# Nanobody mutations at the strand surface of a bacterial cytoskeletal protein

A site built largely from β-strands poses a mixed chemical problem: small aliphatic side chains and threonines lie among charged groups, and any polar atom that a binder buries needs a partner to replace water. The site considered here, on a bacterial polymer-forming cytoskeletal protein, was of this kind.

Target sequence: MQHGAHIGPSVVVKGDVSAREPITIAGRVEGTIDVSGQIVTIESGSQVHADITAAGIVVGGTIKGTLVAEDRIELRGSAEIDGDLTAPRVAVADGAILRGRVDIAGSRKADLARAS

Starting nanobody (VHH): QVQLQESGGGLVQPGGSLRLSCTASESIRRLIYMGWYRQISGKERELVARIMGLSTLADYSDSVKGRFTITRDNTKNTVYLQMNSLKRGDTAVYYCNATIAYSGSRKDIWGQGTQVTVSS

Modelled complex:
């Protein structure tokens, strides 16, 4: 059984978080989060001031920063994001708040890339 | 601080081919896109081709689609631009670009550029 890392609700991390396994963040992170090839889950109640790069990003908490996902970003209804999103797919649940740009990567519409 | 080094530019006849390469001085963290822009004399810098992050997902401008191919060597921090069927309108300075997530926004890192000249 594969286990991921967990940053609990009372944990505060200031710095760079780097992993090659799934990470769940319920606490507070300031800096950067780089989870190569795996999913980062930001739980409701968390506060993340970080730029995040992962294969997938699932957001239920509060983020200020840029999100880059190789496969997809999912915003749950409790999500509140101030920053830009880049991914091939983005799913947004009712109630999610996003203030920023959404860049759907790998679009077959080259005109979108040229217009930007 | 990451630096980008281009190579492979030069003079070529219409219909010819060139291969550009761009190597980053170190692995790029928080990479959004890596690819190529060009500046045709008297015009604004424009996208040519880019690859998202560490994936194989690529965007091309309409003017180069079908003629240019962008690839990446995941082990060498290097992207390549294979330019086939070159036209005089492809004459430009070609710049390597890396776009990274930075402080809640985006930051561009640029190479110094390499001249491509297509002349009959």
């Amino acid at each position: 059984m594969q286990h991921g890392a967990h940053i609990g609700p009372s944990v505060v991390v200031k710095g760079d978080v780097s992993a090659r396994e799934p990470i769940t963040i319920a606490g507070r992170v300031e800096g950067t989060i780089d989870v190569s090839g795996q999913i980062v889950t930001i739980e409701s109640g968390s506060q993340v001031h970080a730029d995040i790069t992962a294969a997938g990003i699932v957001v239920g908490g509060t983020i200020k920063g840029t999100l880059v996902a190789e496969d997809r970003i999912e915003l749950r209804g409790s999500a509140e994001i101030d920053g830009d999103l880049t991914a091939p797919r983005v799913a947004v649940a009712d109630g999610a708040i996003l203030r920023g740009r959404v860049d759907i990567a790998g679009s077959r519409k080259a005109d979108l890339a040229r217009a930007s | 601080q990451v630096q980008l080094q281009e190579s492979g530019g030069g003079l070529v006849q219409p219909g010819g081919s060139l291969r550009l390469s761009c190597t980053a001085s170190e692995s790029i963290r928080r990479l959004i896109y890596m690819g190529w822009y060009r500046q045709i004399s008297g015009k604004e810098r424009e996208l040519v081709a880019r690859i998202m992050g560490l994936s194989t997902l690529a965007d091309y401008s309409d003017s180069v689609k079908g003629r240019f191919t962008i690839t990446r060597d995941n082990t060498k921090n290097t992207v390549y631009l294979q330019m086939n069927s070159l036209k005089r309108g492809d004459t430009a300075v070609y710049y390597c670009n890396a776009t990274i997530a930075y402080s809640g926004s985006r930051k561009d890192i640029w190479g110094q550029g390499t001249q491509v000249t297509v002349s009959s």

Numbering is sequential along each chain and follows no antibody scheme. All structures and outcomes were predicted by a model, and none was checked in the laboratory. At each step, a script mutated the nanobody that was the current lead, and the variant was compared with that lead.

## Step 1: L31N and D59Y

Binder L31 in CDR1 only grazed target V68, and binder D59 in CDR2 lightly touched target G106 and S107. Together, L31N and D59Y were predicted to weaken binding and were not kept. No reliable complex was obtained, and the faint original contacts did not explain the loss.

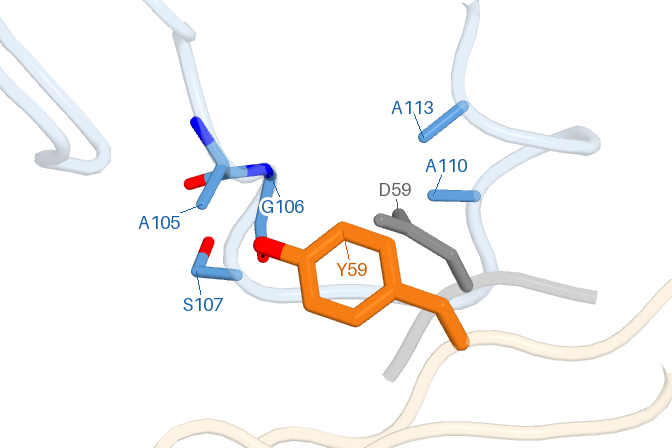
D59Y near target A105, G106 and S107, with the old side chain in gray, the new one in orange and target residues in blue. The close-ups each come from a single predicted structure, whose polar contacts are dashed; the text follows the consensus of the predictions, so the two can differ.

## Step 2: Y33S and D59Y

D59Y was next paired with Y33S, removing a CDR1 tyrosine that lay against target T86, D103 and A105 and hydrogen-bonded to D103. The variant ranked lower than the starting design. Its placement was uncertain, and either the missing ring or the added bulk at binder position 59 could have been responsible.

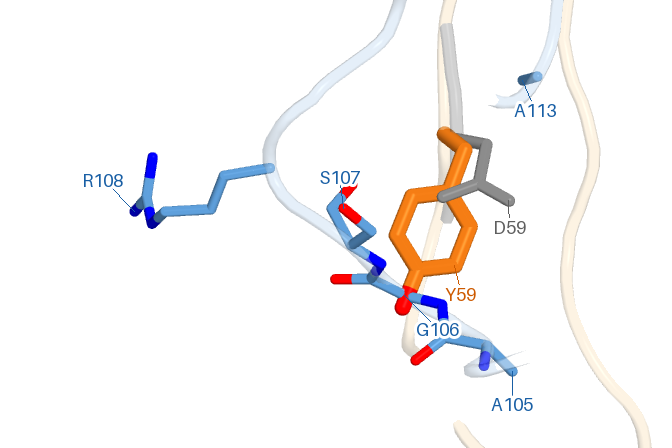
D59Y near target G106, S107 and R108, with the variant overlaid on the earlier design's pose.

## Step 3: R29F and R30G

In CDR1, binder R29 formed a salt bridge with target D34, and binder R30 rested on target T32. Predicted binding was weaker with R29F and R30G, so the current lead stood. The model settled on no clear binding mode. Phenylalanine cannot form a salt bridge, a plausible cost, although this step did not separate the mutations.

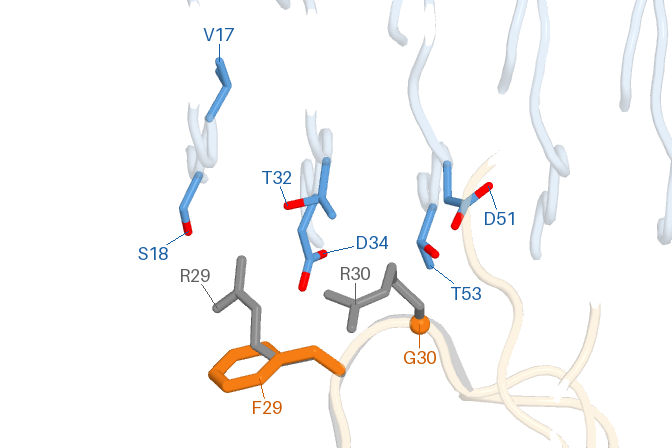
R29F and R30G near target S18, T32 and D34, overlaid on the earlier design's pose.

## Step 4: M52Y and L57S

In CDR2, binder M52 covered target T86, A87, P88 and A105, while binder L57 also met target P88. Introducing M52Y and L57S gave a predicted loss, and both were discarded. New contacts could not be assigned reliably, but a rigid ring and a small polar group may together have fitted this mostly nonpolar patch poorly.

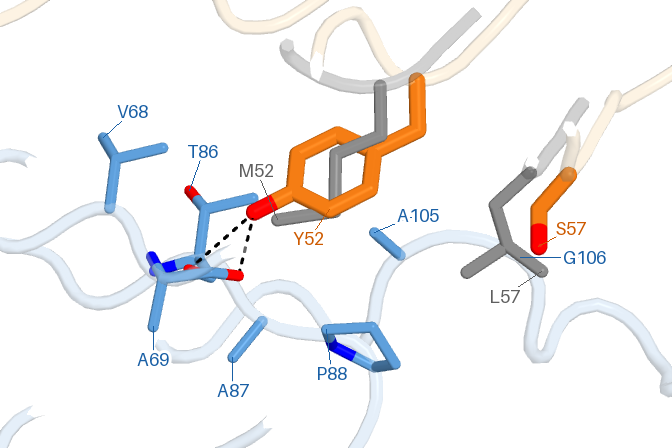
M52Y and L57S near target T86, A87, P88 and A105.

## Step 5: R106V

Binder R106 in CDR3 hydrogen-bonded to target T86 and formed a salt bridge with target D103, while lying near the like charge of target R101. R106V was expected to be a weaker binder and was dropped. No dependable pose emerged. The loss of arginine's reach and polar contacts probably outweighed any relief from repulsion.

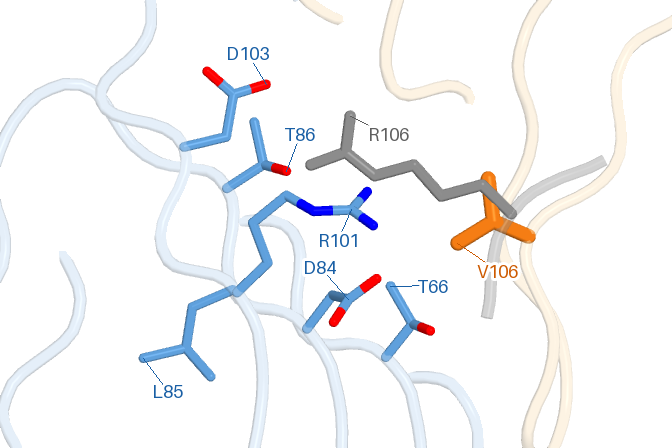
R106V near target T86, R101 and D103, overlaid on the earlier design's pose.

## Step 6: R30G and L57V

R30G removed the side chain resting on target T32, and L57V shortened the one against target P88. This variant ranked far higher than the starting design and became the current lead.

Binder G30 only brushed target T53, whereas binder V57 contacted both target P88 and A105. Binder R29 newly leaned on target D16 and hydrogen-bonded to target S18 and the V17 backbone. Glycine may have let CDR1 reposition that arginine, and the compact, β-branched valine may have sat more snugly on the proline and alanine.

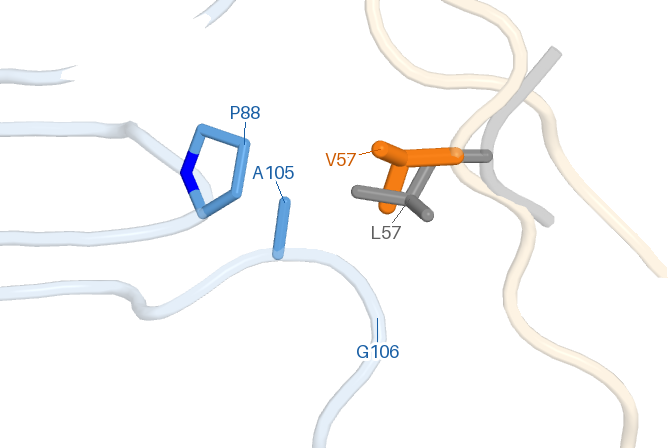
L57V near target P88, A105 and G106.

## Step 7: S103R and G104Y

S103R and G104Y enlarged CDR3 residues that hydrogen-bonded through their backbones, binder S103 to target D51 and binder G104 to target D51 and T66. The pair was predicted to strengthen binding and was carried forward.

Those backbone bonds persisted, and binder Y104 lay against target H49, A50 and G65. Elsewhere, binder R50 gained a salt bridge with target D103 and binder D59 bonded to the target R108 backbone, although binder R29 lost its recently acquired contacts. The ring plausibly buried more surface without disturbing the backbone bonds, but its share of the gain was not isolated.

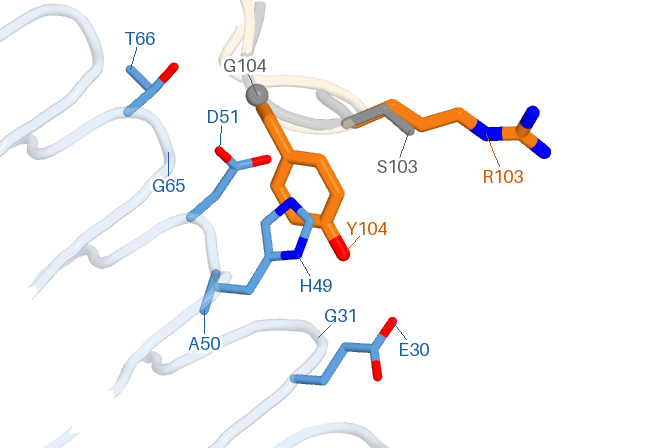
S103R and G104Y near target H49, A50, D51, G65 and T66.

## Step 8: Y33N and L54G

Y33N replaced the ring spanning target T86, D103 and A105, and L54G removed a CDR2 side chain touching target E70. A large predicted loss followed, leaving the current lead unchanged. The complex could not be modelled with confidence, perhaps because two loops lost packing at once.

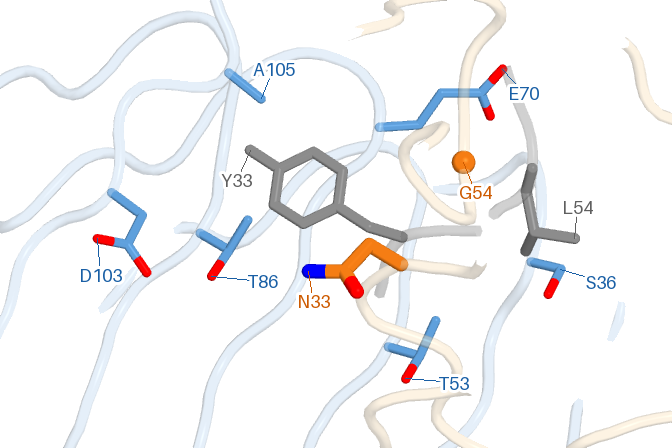
Y33N and L54G near target E70, T86, D103 and A105.

## Step 9: Y33H and V57I

Y33H altered the same tyrosine, while V57I enlarged the valine on target P88 and A105. Predicted binding was much weaker, and neither mutation was retained.

Binder I57 kept the valine's partners. Binder H33 still hydrogen-bonded to target D103 but lost the tyrosine's packing. Binder D59 and S105 also lost hydrogen bonds, although binder R106 gained a salt bridge with target D84. The pattern suggested that a hydrogen bond alone was insufficient at binder position 33, though the isoleucine may also have contributed.

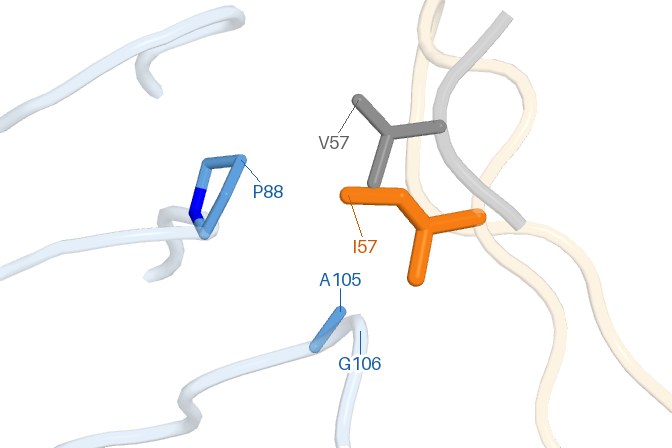
V57I near target P88, A105 and G106.

## Step 10: Y33K and S105N

Y33K exchanged the ring beside target D103 for a flexible cation, and S105N changed a CDR3 residue whose backbone bonded to target T66. The variant ranked far lower and was set aside. It had no well-defined pose. Possibly lysine's complementary charge could not compensate for lost aromatic packing, but an effect of asparagine could not be excluded.

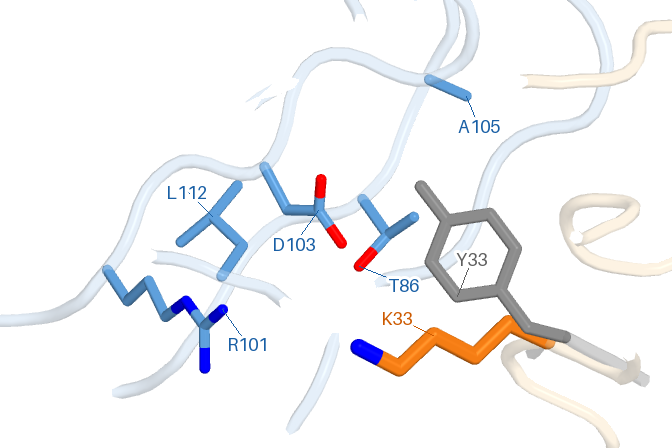
Y33K near target T86, D103 and A105, overlaid on the earlier design's pose.

## Step 11: D59A and R106N

In the current lead, binder D59 hydrogen-bonded to the backbone of target G106, S107 and R108. Binder R106 touched target D84 and paired with target D103. D59A with R106N was predicted to weaken binding greatly and was not adopted.

Binder A59 made no persistent contact, and binder N106 only skimmed target T66, D84 and R101. Removing polar anchors from both CDR2 and CDR3 was the likely cause.

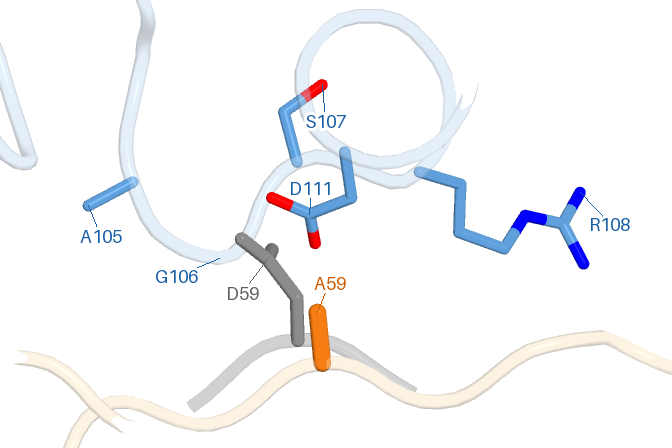
D59A near target G106, S107 and R108.

## Step 12: V57L

V57L restored the original leucine where valine contacted target P88 and A105. The reversion ranked lower, so valine stayed. Leucine retained target P88 but lost A105, and binder D59 lost its bonds to the target S107 and R108 backbone. This single mutation supported a role for valine in the gain at step 6, perhaps through better seating of CDR2.

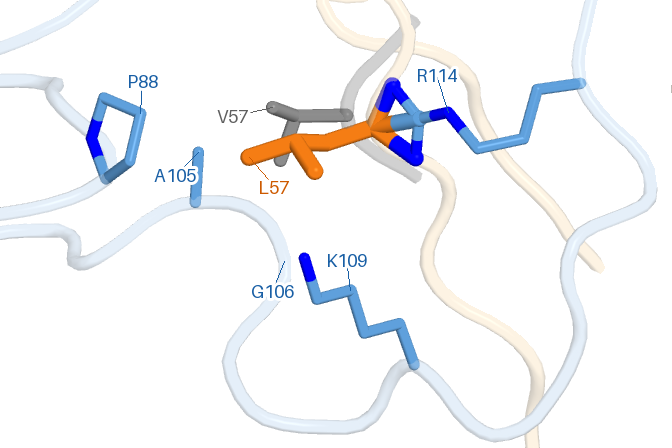
V57L near target P88, A105 and G106.

## Step 13: M52L

M52L placed a branched side chain where methionine lay on target T86, P88 and A105. The result was a predicted gain, and the variant became the current lead.

Binder L52 kept target P88 and A105 and exchanged T86 for E70. Binder R29 also recovered its contacts with target D16, V17 and S18. Leucine may have filled the patch with less flexibility than methionine and less bulk than the tyrosine of step 4.

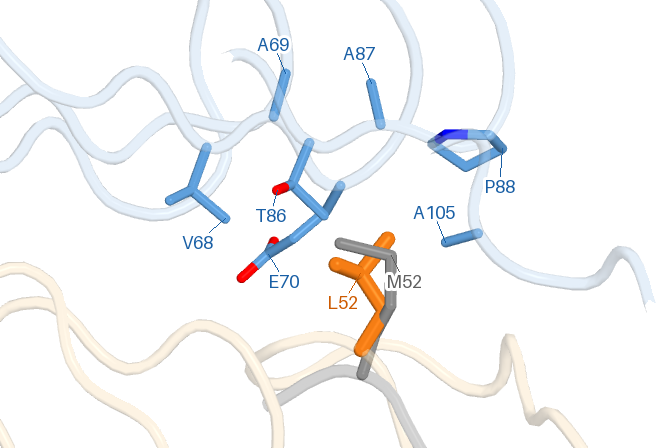
M52L near target E70, T86, P88 and A105.

## Step 14: R29F and Y104R

Binder R29 now engaged target D16, V17, S18, T32 and D34, while binder Y104 covered target H49, A50 and G65 and bonded to the H49 backbone. With R29F and Y104R, the nanobody was expected to be a much weaker binder, and the current lead was retained. No trustworthy complex resulted. Loss of the arginine's polar network, the tyrosine's packing or both could account for the outcome.

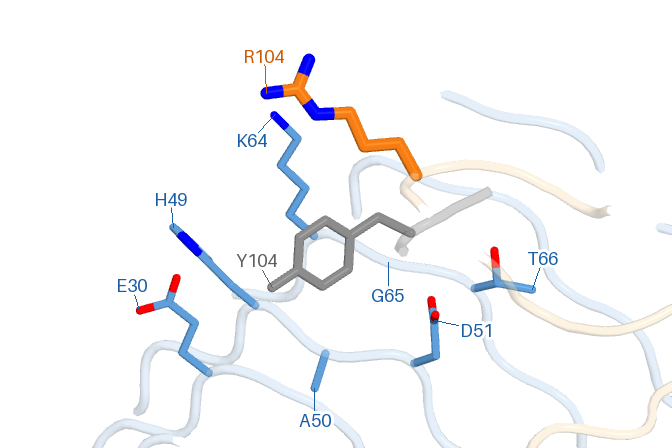
Y104R near target H49, A50 and G65, overlaid on the earlier design's pose.

## Step 15: D59T and Y104K

D59T replaced the carboxylate bonded to the backbone of target G106 and S107, and Y104K replaced the ring over target H49, A50 and G65. Predicted binding was far weaker, and both were dropped. The binding geometry was unresolved. Threonine may have been a poorer backbone partner, and lysine a poor substitute for a flat ring.

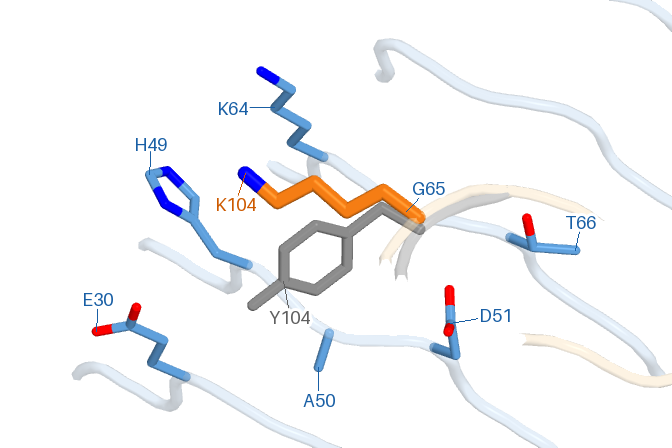
Y104K near target H49, A50, K64 and G65, overlaid on the earlier design's pose.

## Step 16: S55N

S55N lengthened a CDR2 residue that rested against target E70. It ranked lower and was not kept. Asparagine preserved that contact and added a hydrogen bond to the target E70 backbone, but binder V57 lost target P88, and binder K65 shifted from target R108 to K109. The new bond may have come at the expense of neighbouring packing.

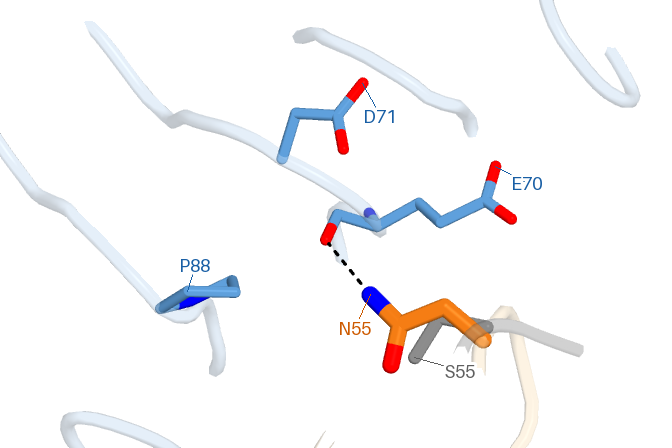
S55N near target E70, D71 and P88.

## Step 17: D59S and R103F

D59S shortened the residue bonded to the backbone of target G106 and S107, and R103F changed one whose own backbone bonded to target D51. The pair gave a predicted loss and was discarded.

Binder F103 kept its backbone bond, but binder S59 scarcely reached target G106, and binder V57 lost target P88. These changes pointed toward the missing aspartate, without isolating it.

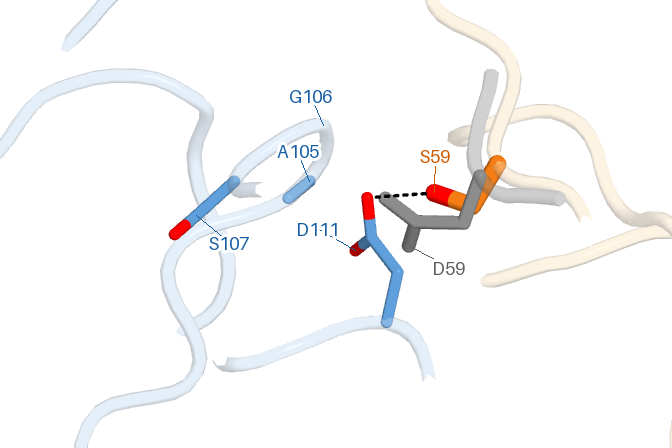
D59S near target A105, G106 and S107.

## The final design

The best design overall came from step 13 and carried R30G, M52L, L57V, S103R and G104Y. It ranked far higher than the starting nanobody, and its interface was predicted with confidence.

Final sequence: QVQLQESGGGLVQPGGSLRLSCTASESIRGLIYMGWYRQISGKERELVARILGLSTVADYSDSVKGRFTITRDNTKNTVYLQMNSLKRGDTAVYYCNATIAYRYSRKDIWGQGTQVTVSS

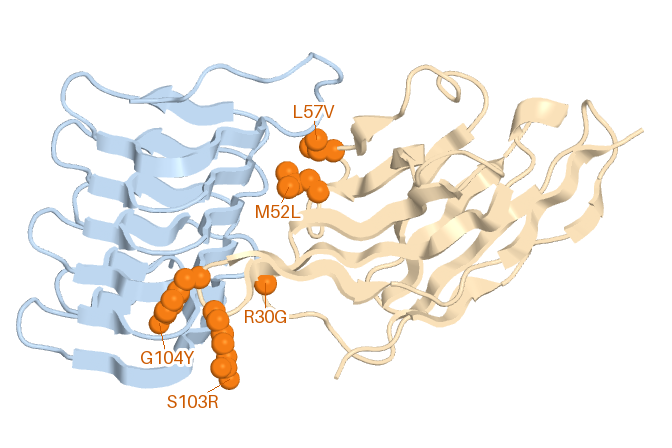
The final complex, with the target in pale blue, the binder in pale orange and side chains that differ from the start as orange spheres.

## What the predictions favored

Over target P88 and A105, the predictions favored modestly sized, branched aliphatic side chains, namely binder L52 and V57, each supported by a single-mutation comparison. They also favored tyrosines that combined packing with hydrogen bonding: binder Y33 over target T86, D103 and A105, and binder Y104 over target H49, A50 and G65. The preferred polar anchors were binder R29, facing target S18 and D34, and binder D59, facing the backbone of target G106 and S107. Evidence for these tyrosines and anchors, as for binder G30 and R103, came only from paired mutations.

Changes to avoid included removing either ring, neutralizing either anchor, and enlarging binder S55 to asparagine despite its extra hydrogen bond. The predictions also favored keeping binder R106, although its salt bridge was absent from the final model.